Side-chain changes in a nanobody against a Trifolium SKP1-like protein

A tryptophan, set among leucines and isoleucines on a largely helical surface, is the most distinctive residue of this site on the SKP1-like protein from Trifolium. All structures and binding effects described here were computed, not measured.

Target sequence: MSERFADITKTISVDDVDTISVHKMNSKMLEMVLEYCKNVKHNSGLMTDVELKDWIAQFLDVDPKTLLDLLTSACYMKVDSLMKLTWSKIDGMIKGKTPEEISEIFGAADN

Starting nanobody: EVQLVESGGGLVQAGGSLRLSCVASGIITDFQPLAWYRQPPGNERDWVATIIGDFTDYADSVKGRFTVSRDNAKNTLYLQMNSLEPEDTATYYCWDFQRNIWGQGTLVTVSS

The predicted pose of the binder on its target:
């Protein structure tokens, strides 16, 4: 079970974290990761596979910038299934796109 | 300001191996998603591989032949390319998803 929330402060305090990275662990991202874990890991027998797939699809129906932040947050919190699902959606959005088109999708997330 | 610099490209015969490096001028973290792309001559830039923490994913055309890895102590992303084919000829780029920063590329030429 991934209950290593105390590790969040270790990662944030490491010299390899820039100031922009810290806000990716804001309450919104933490809430989304925890909501996913609650609904997926505790949903034994409550939903059919189709119902769970539909819930996940709706859960991930967010703007592209939020989706990228969610990917990073899922990776940071070591929620592998969420990380893989989020990456799969991002991959589908960028497949076949130029770097310029990808930048437009994620709303000039560069600095 | 973070910059990415690729190296390790060159001319190699089919069946050979190369290891590409992508060195970041700033700190990269182990949860930061990084990717390799390639642009074959006269074609669009194509995804090759992604690394996110311990998770890796690969394009079907390179799966089983290419391995992406990272060395955080050196701020370096690697691409180990084995069993190279002429179709792998391309300029290879690394990409930092969060910063939307691309390197300038390193050319790999695979001769038959």
């Amino acid at each position: 079970m991934s209950e290593r929330f105390a590790d969040i402060t270790k990662t944030i305090s490491v010299d390899d974290v820039d100031t922009i990275s810290v806000h990716k662990m804001n309450s919104k991202m933490l809430e989304m990761v925890l909501e996913y874990c609650k609904n997926v890991k505790h949903n034994s027998g409550l939903m059919t596979d189709v119902e769970l797939k539909d819930w996940i699809a709706q859960f991930l129906d967010v703007d592209p910038k939020t989706l990228l932040d969610l990917l990073t947050s899922a990776c940071y919190m070591k929620v592998d299934s969420l990380m893989k699902l989020t990456w799969s959606k991002i991959d589908g959005m960028i497949k076949g796109k130029t770097p310029e088109e990808i930048s437009e999708i994620f709303g000039a997330a560069d600095n | 300001e973070v910059q990415l610099v690729e190296s390790g490209g060159g001319l190699v015969q089919a069946g050979g191996s190369l290891r590409l490096s992508c060195v970041a001028s700033g700190i990269i973290t182990d949860f930061q998603p990084l990717a390799w792309y390639r642009q074959p001559p006269g074609n669009e830039r194509d995804w090759v591989a992604t690394i996110i923490g311990d998770f890796t994913d690969y394009a079907d055309s390179v799966k089983g032949r290419f391995t992406v890895s990272r060395d955080n102590a050196k701020n370096t992303l690697y691409l180990q390319m084995n069993s190279l084919e002429p179709e792998d000829t391309a300029t290879y780029y690394c990409w930092d998803f969060q910063r939307n920063i691309w390197g300038q590329g390193t050319l790999v030429t695979v001769s038959s």

Numbering runs sequentially along each chain, not by an antibody scheme, and that tryptophan is target W87. Each mutant was made from and compared with the baseline, meaning the best design so far.

The first mutant, I52A, shortened a CDR2 isoleucine that lay against target L71, C75, M83 and W87. The complex was predicted to form about as readily, so the baseline stayed. Alanine kept only target C75, while binder F31 gained target S21. The isoleucine's bulk seemed dispensable.

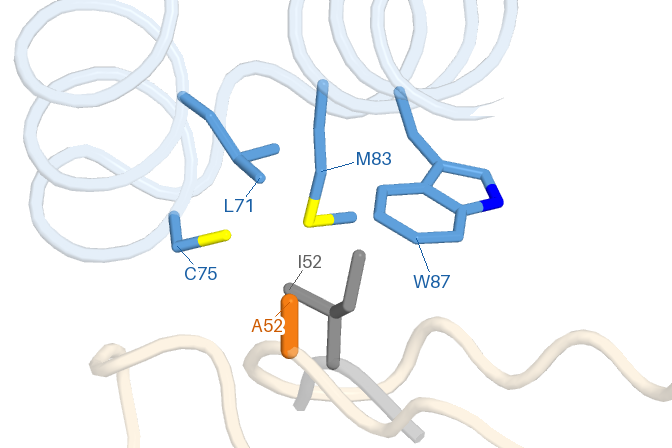
I52A beside target L71, C75, M83 and W87, with the old side chain gray, the new one orange and target residues blue. Each close-up shows one of several predicted models, with close polar atoms joined by dashes; a bond that most other predictions lack is treated as absent in the text.

D57E lengthened a CDR2 aspartate that grazed target W87. It was modelled as an equally effective binder and was not kept. Glutamate still only grazed the ring, and gains and losses elsewhere may have cancelled.

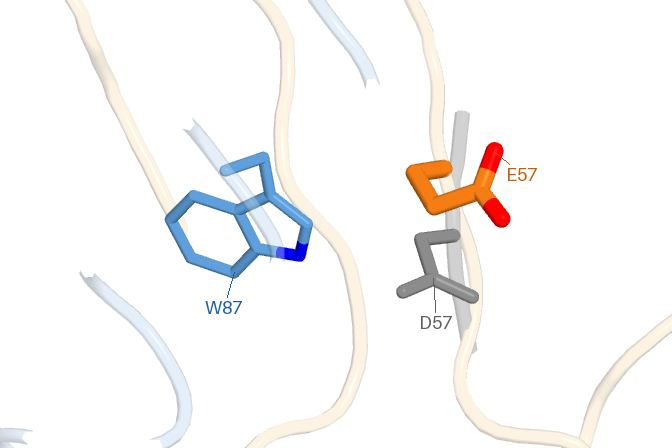
D57E beside target W87.

F31Q replaced a CDR1 ring resting on target T72, C75 and Y76. Predicted binding was little different, and the baseline stood. Glutamine held only target Y76, suggesting that the ring's other contacts contributed little.

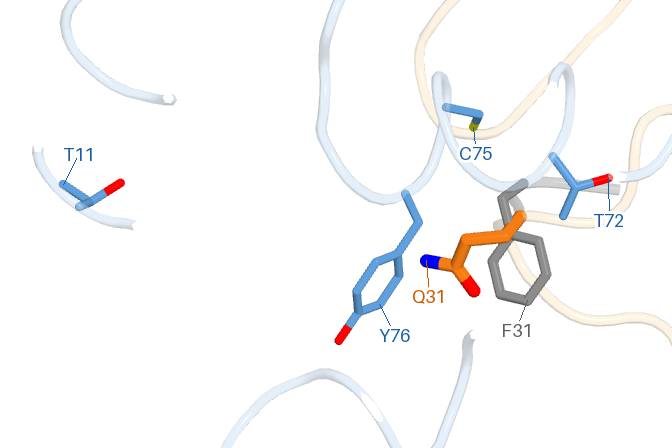
F31Q with target T72, C75 and Y76.

T50S removed a methyl group from a CDR2 threonine lying against target W87. The complex was predicted to form less readily. Serine still touched the tryptophan and even hydrogen-bonded to it, so threonine's shape probably mattered more than an added polar contact.

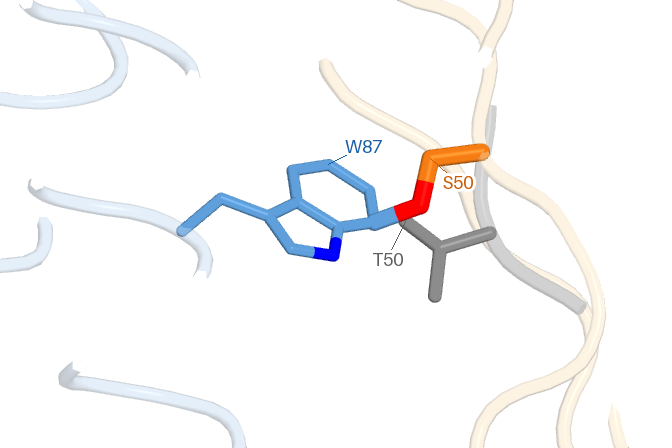
T50S beside target W87.

I27G, D30G, D57E and R99Q came together. Binder I27 had no lasting contact, while D30, D57 and R99 brushed target C75, W87 and N111, respectively. The mutant was computed to bind about equally well and was set aside. None of the new residues held a steady contact, consistent with peripheral positions in this pose.

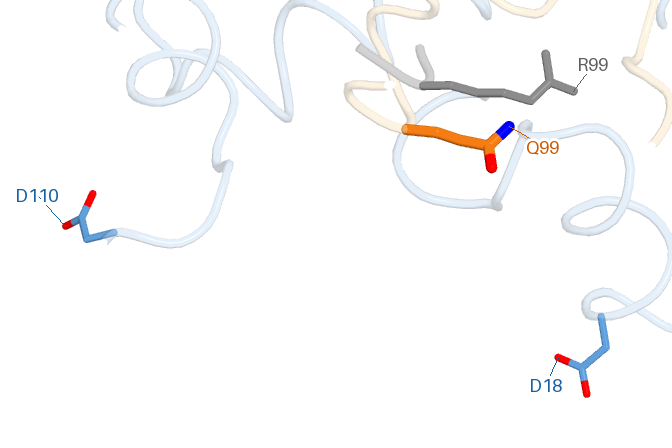
R99Q with target D18 and D110.

Q32S, P33V, I52A and D57E were combined next. Binder Q32 had no regular partner, P33 touched target L71, I52 covered the patch from target L71 to W87, and D57 grazed target W87. This nanobody was predicted to bind far more strongly and became the baseline.

The pose shifted. Binder V33 reached target L68 as well as L71, A52 sat on target L71, E57 lay against target W87, and S32 brushed target T72. Binder Y37 gained target I102, and binder F97 gained target I94 and F106. Reseating along this hydrophobic surface plausibly explained the gain. I52A and D57E had each been neutral alone, and no single change could be credited.

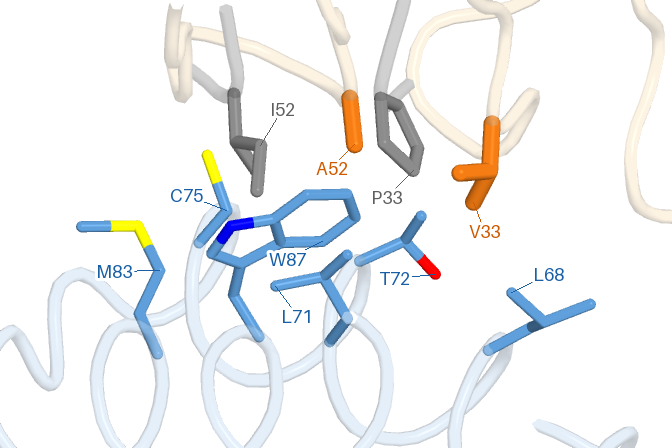
I52A and P33V with target L68, L71, C75 and W87.

S32Q, A52F, E57D and Q98E altered the residues at target T72, L71 and W87, plus a CDR3 glutamine skimming target L68 and D69. The complex was predicted to form far less readily, and the binder could not be placed reliably. Crowding by binder F52 was one possibility, but there were no dependable contacts to check.

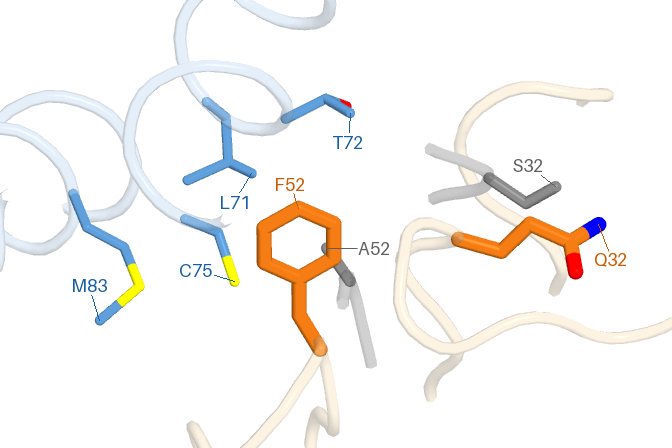
A52F and S32Q with target L71, T72, C75 and M83.

T50R put a long, positive side chain where threonine met target W87. It was modelled as a much weaker binder. Arginine kept that contact and made a salt bridge to target D91, but binder Y37, W47 and A52 lost target I102, W87 and L71, respectively. Its bulk probably disturbed the surrounding fit.

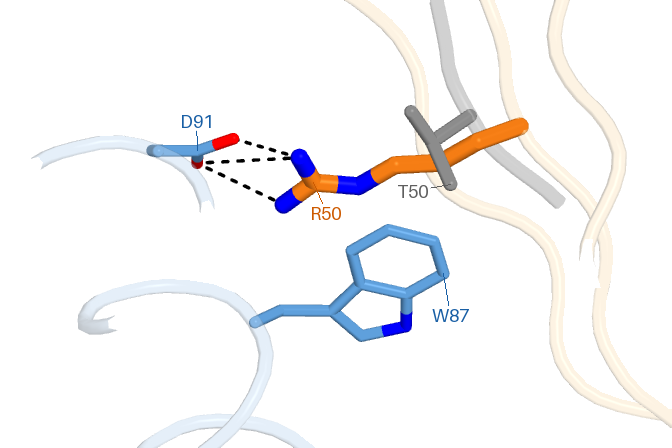
T50R with target W87 and D91.

T50D swapped the same threonine on target W87 for a short acid. Predicted binding fell far below the baseline's, and no trustworthy arrangement emerged. Burying a carboxylate against the tryptophan would likely be costly.

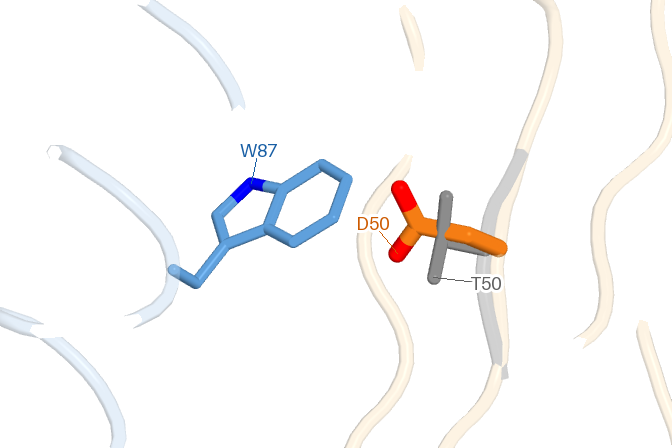
T50D laid onto the earlier design's pose, beside target W87.

G53D, D54E, F55Y and N100Y arrived together. Binder G53 and D54 lacked steady contacts, F55 lay on target L71, C75, M83 and W87, and N100 hydrogen-bonded to target S103. The complex was predicted to form less readily. Binder D53 made only glancing contacts, E54 paired with target K78, and Y55 kept the ring's partners. Binder Y100 traded the hydrogen bonds for contact with target F106 and G107. These contacts did not single out a cause.

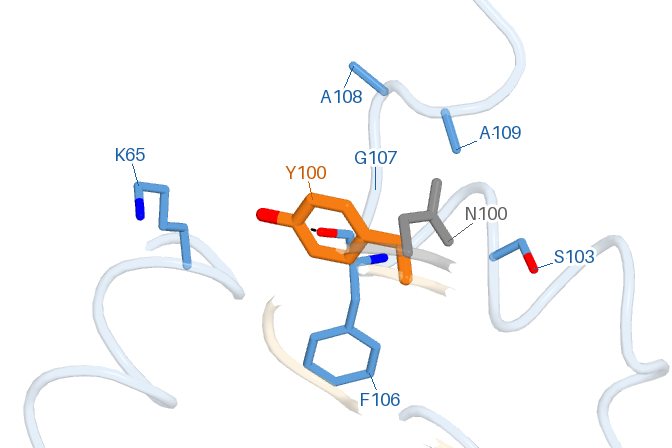
N100Y with target S103, F106 and G107.

W95F shrank a CDR3 aromatic that rested on target I102. It was modelled as a stronger binder and became the baseline. Phenylalanine kept that contact, and binder N100 gained target F106. The smaller ring perhaps let the loop settle closer.

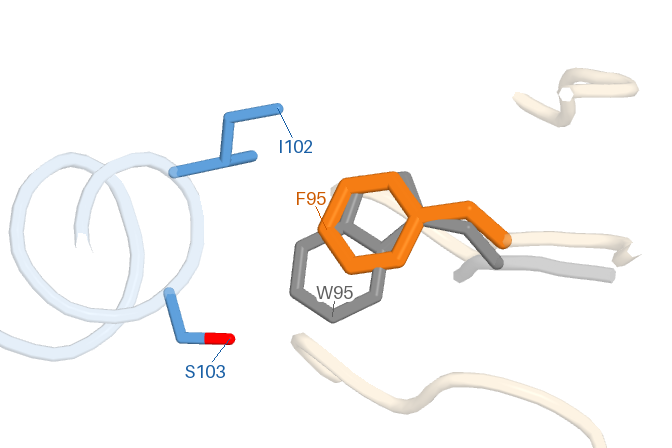
W95F with target I102 and S103.

A52M enlarged the alanine sitting on target L71. Carrying it, the nanobody was expected to bind more weakly. Methionine added target T72 and C75, but binder F31 lost target T72, and binder F55 lost target L71 and C75. In the shifted pose, bulk here apparently competed with its neighbors.

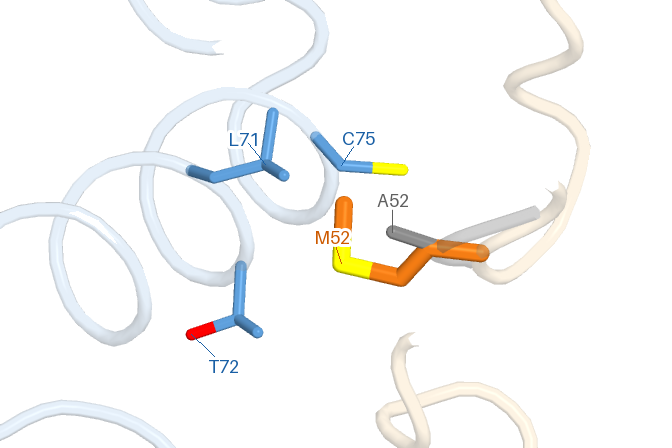
A52M with target L71, T72 and C75.

F55I replaced the CDR2 ring spanning target L71, C75, M83, K84 and W87. The complex was predicted to form far less readily. Isoleucine retained only target C75 and M83, so it probably lacked the reach to cover this patch, despite being hydrophobic.

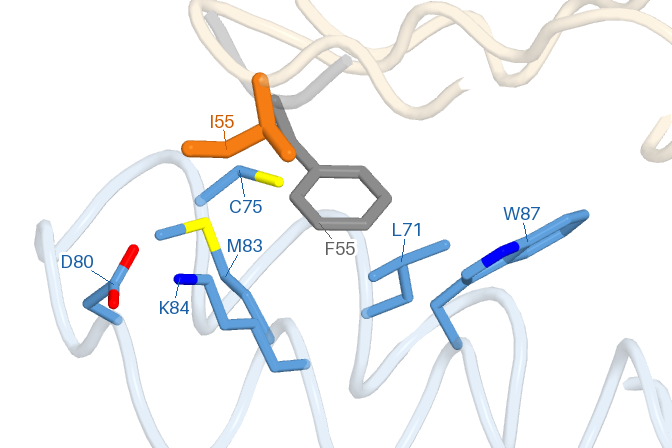
F55I with target L71, C75, M83, K84 and W87.

F31Y added a hydroxyl to the ring touching target M25, T72 and Y76. It was computed to be about as effective a binder and was not adopted. Tyrosine exchanged target M25 for H23 and kept the rest, again suggesting a tolerant position.

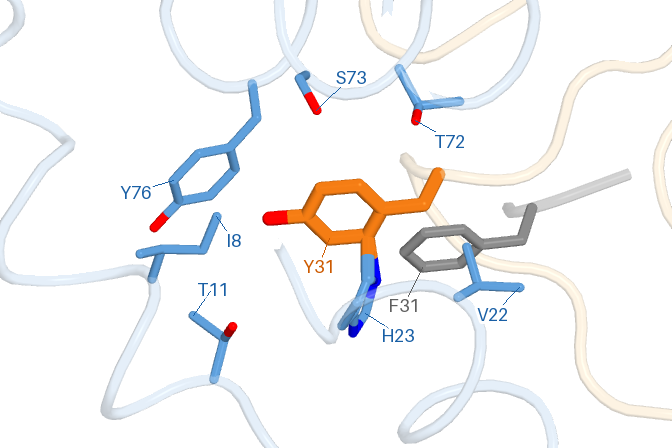
F31Y with target H23, T72 and Y76.

F31H, S32T, F55L and F97Y involved all three loops. Binder F31 and S32 sat by target T72, F55 spanned target L71 to W87, and F97 touched target L68, W87, I94 and F106. The nanobody was predicted to bind far more weakly. Its pose moved, leaving binder L55 on target M83 and K84, and binder Y97 on target W87 and I90. Binder V33, Y37 and A52 also lost contacts. Poorer hydrophobic coverage was the likely cause, though no change was isolated.

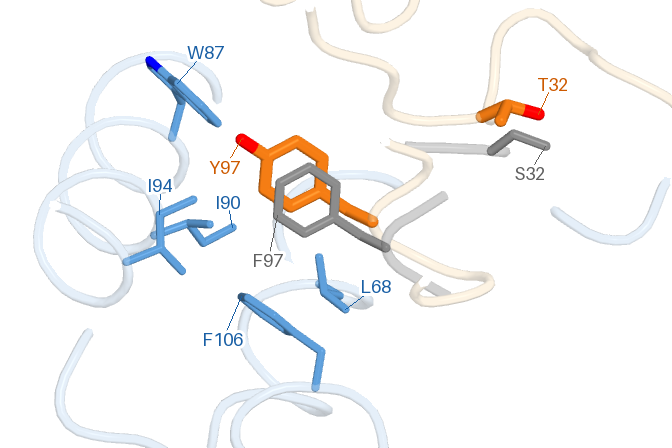
F97Y and S32T with target L68, W87, I90, I94 and F106.

F55M put a flexible chain in place of the ring on target L71, C75, M83, K84 and W87. The complex was predicted to form about as readily, and phenylalanine stayed. Methionine held target L71, M83 and W87. Isoleucine and leucine had both missed target L71 and W87, suggesting that reaching those was what counted.

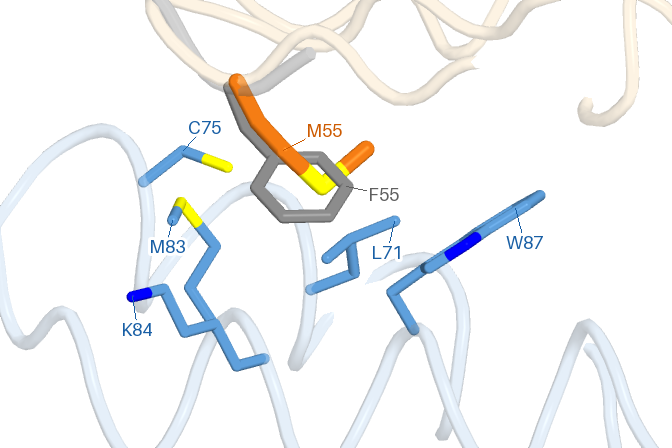
F55M with target L71, C75, M83, K84 and W87.

F31Y, S32P, F97Y and N100D changed the CDR1 pair near target T72, the ring between target L68 and F106, and the asparagine bonded to target S103. The mutant was modelled as a weaker binder. Binder Y97 kept the ring's partners, but Y31 lost target M25, P32 had no steady contact, and D100 lost target F106 and the bond to the S103 backbone. Added polarity near hydrophobic residues, or a stiffer CDR1, could have been responsible.

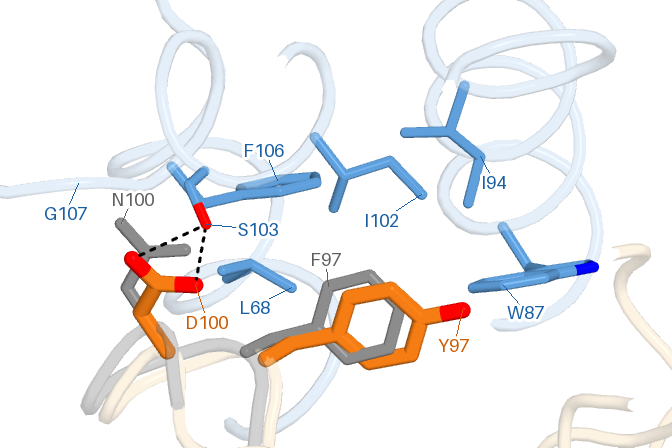
F97Y and N100D with target L68, W87, I94, S103 and F106.

E57Q neutralized the glutamate lying along target W87. Predicted binding was essentially unchanged, so glutamate remained. Glutamine made the same contact, implying that the charge was unimportant.

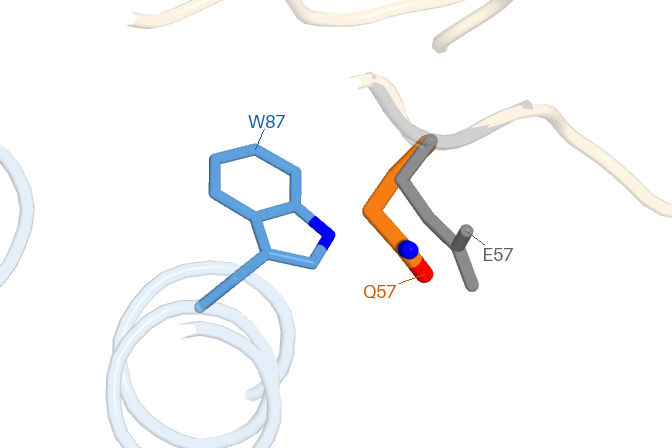
E57Q beside target W87.

N100A trimmed the CDR3 asparagine that touched target F106 and hydrogen-bonded to the side chain and backbone of target S103. The complex was predicted to form more readily, and the change was kept. Alanine touched both residues without those bonds, while binder W102 gained a hydrogen bond to the backbone of target P99. The amide's bonds may not have repaid the cost of removing its water.

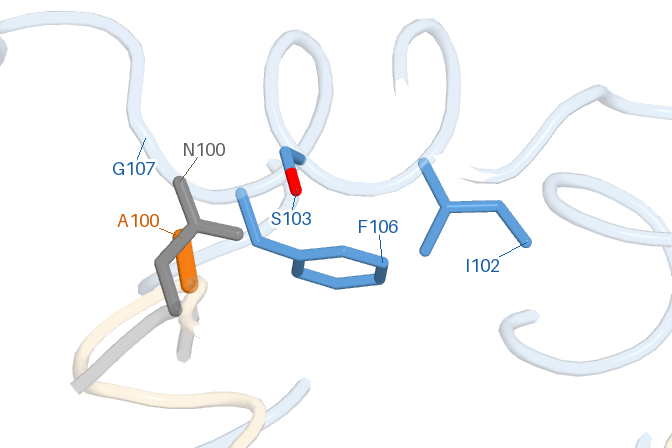
N100A with target I102, S103, F106 and G107.

The best design overall carried Q32S, P33V, I52A, D57E, W95F and N100A. It had a confidently modelled interface and was predicted to bind far better than the start.

Final nanobody: EVQLVESGGGLVQAGGSLRLSCVASGIITDFSVLAWYRQPPGNERDWVATIAGDFTEYADSVKGRFTVSRDNAKNTLYLQMNSLEPEDTATYYCFDFQRAIWGQGTLVTVSS

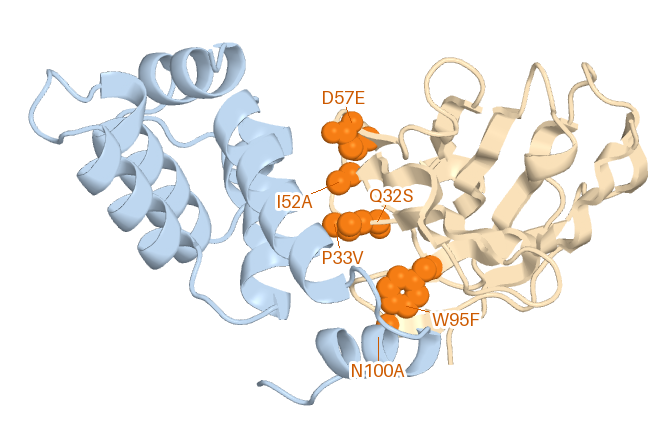
The final complex, with the target pale blue, the binder pale orange and side chains that differ from the start as orange spheres.

Taken together, the predictions favored a close hydrophobic fit around target W87, supplied by binder W47, T50, F55 and F97. Binder position 50 did best with small, neutral threonine, and 55 needed the reach of phenylalanine or methionine. Phenylalanine at 97 linked target L68 and W87 to I94 and F106, although it was never changed alone. Valine at 33 and alanine at 52 suited target L71 in the shifted pose. Near target P99 to F106, the predictions preferred binder F95 and A100, supported by framework Y37, R45 and W102.

Binder position 31 was forgiving, and 57 accepted glutamate or glutamine. The predictions argued against charge or serine at 50, renewed bulk at 52 and a short, branched chain at 55. They also gave no reason to chase a salt bridge or hydrogen bond at the expense of the hydrophobic fit.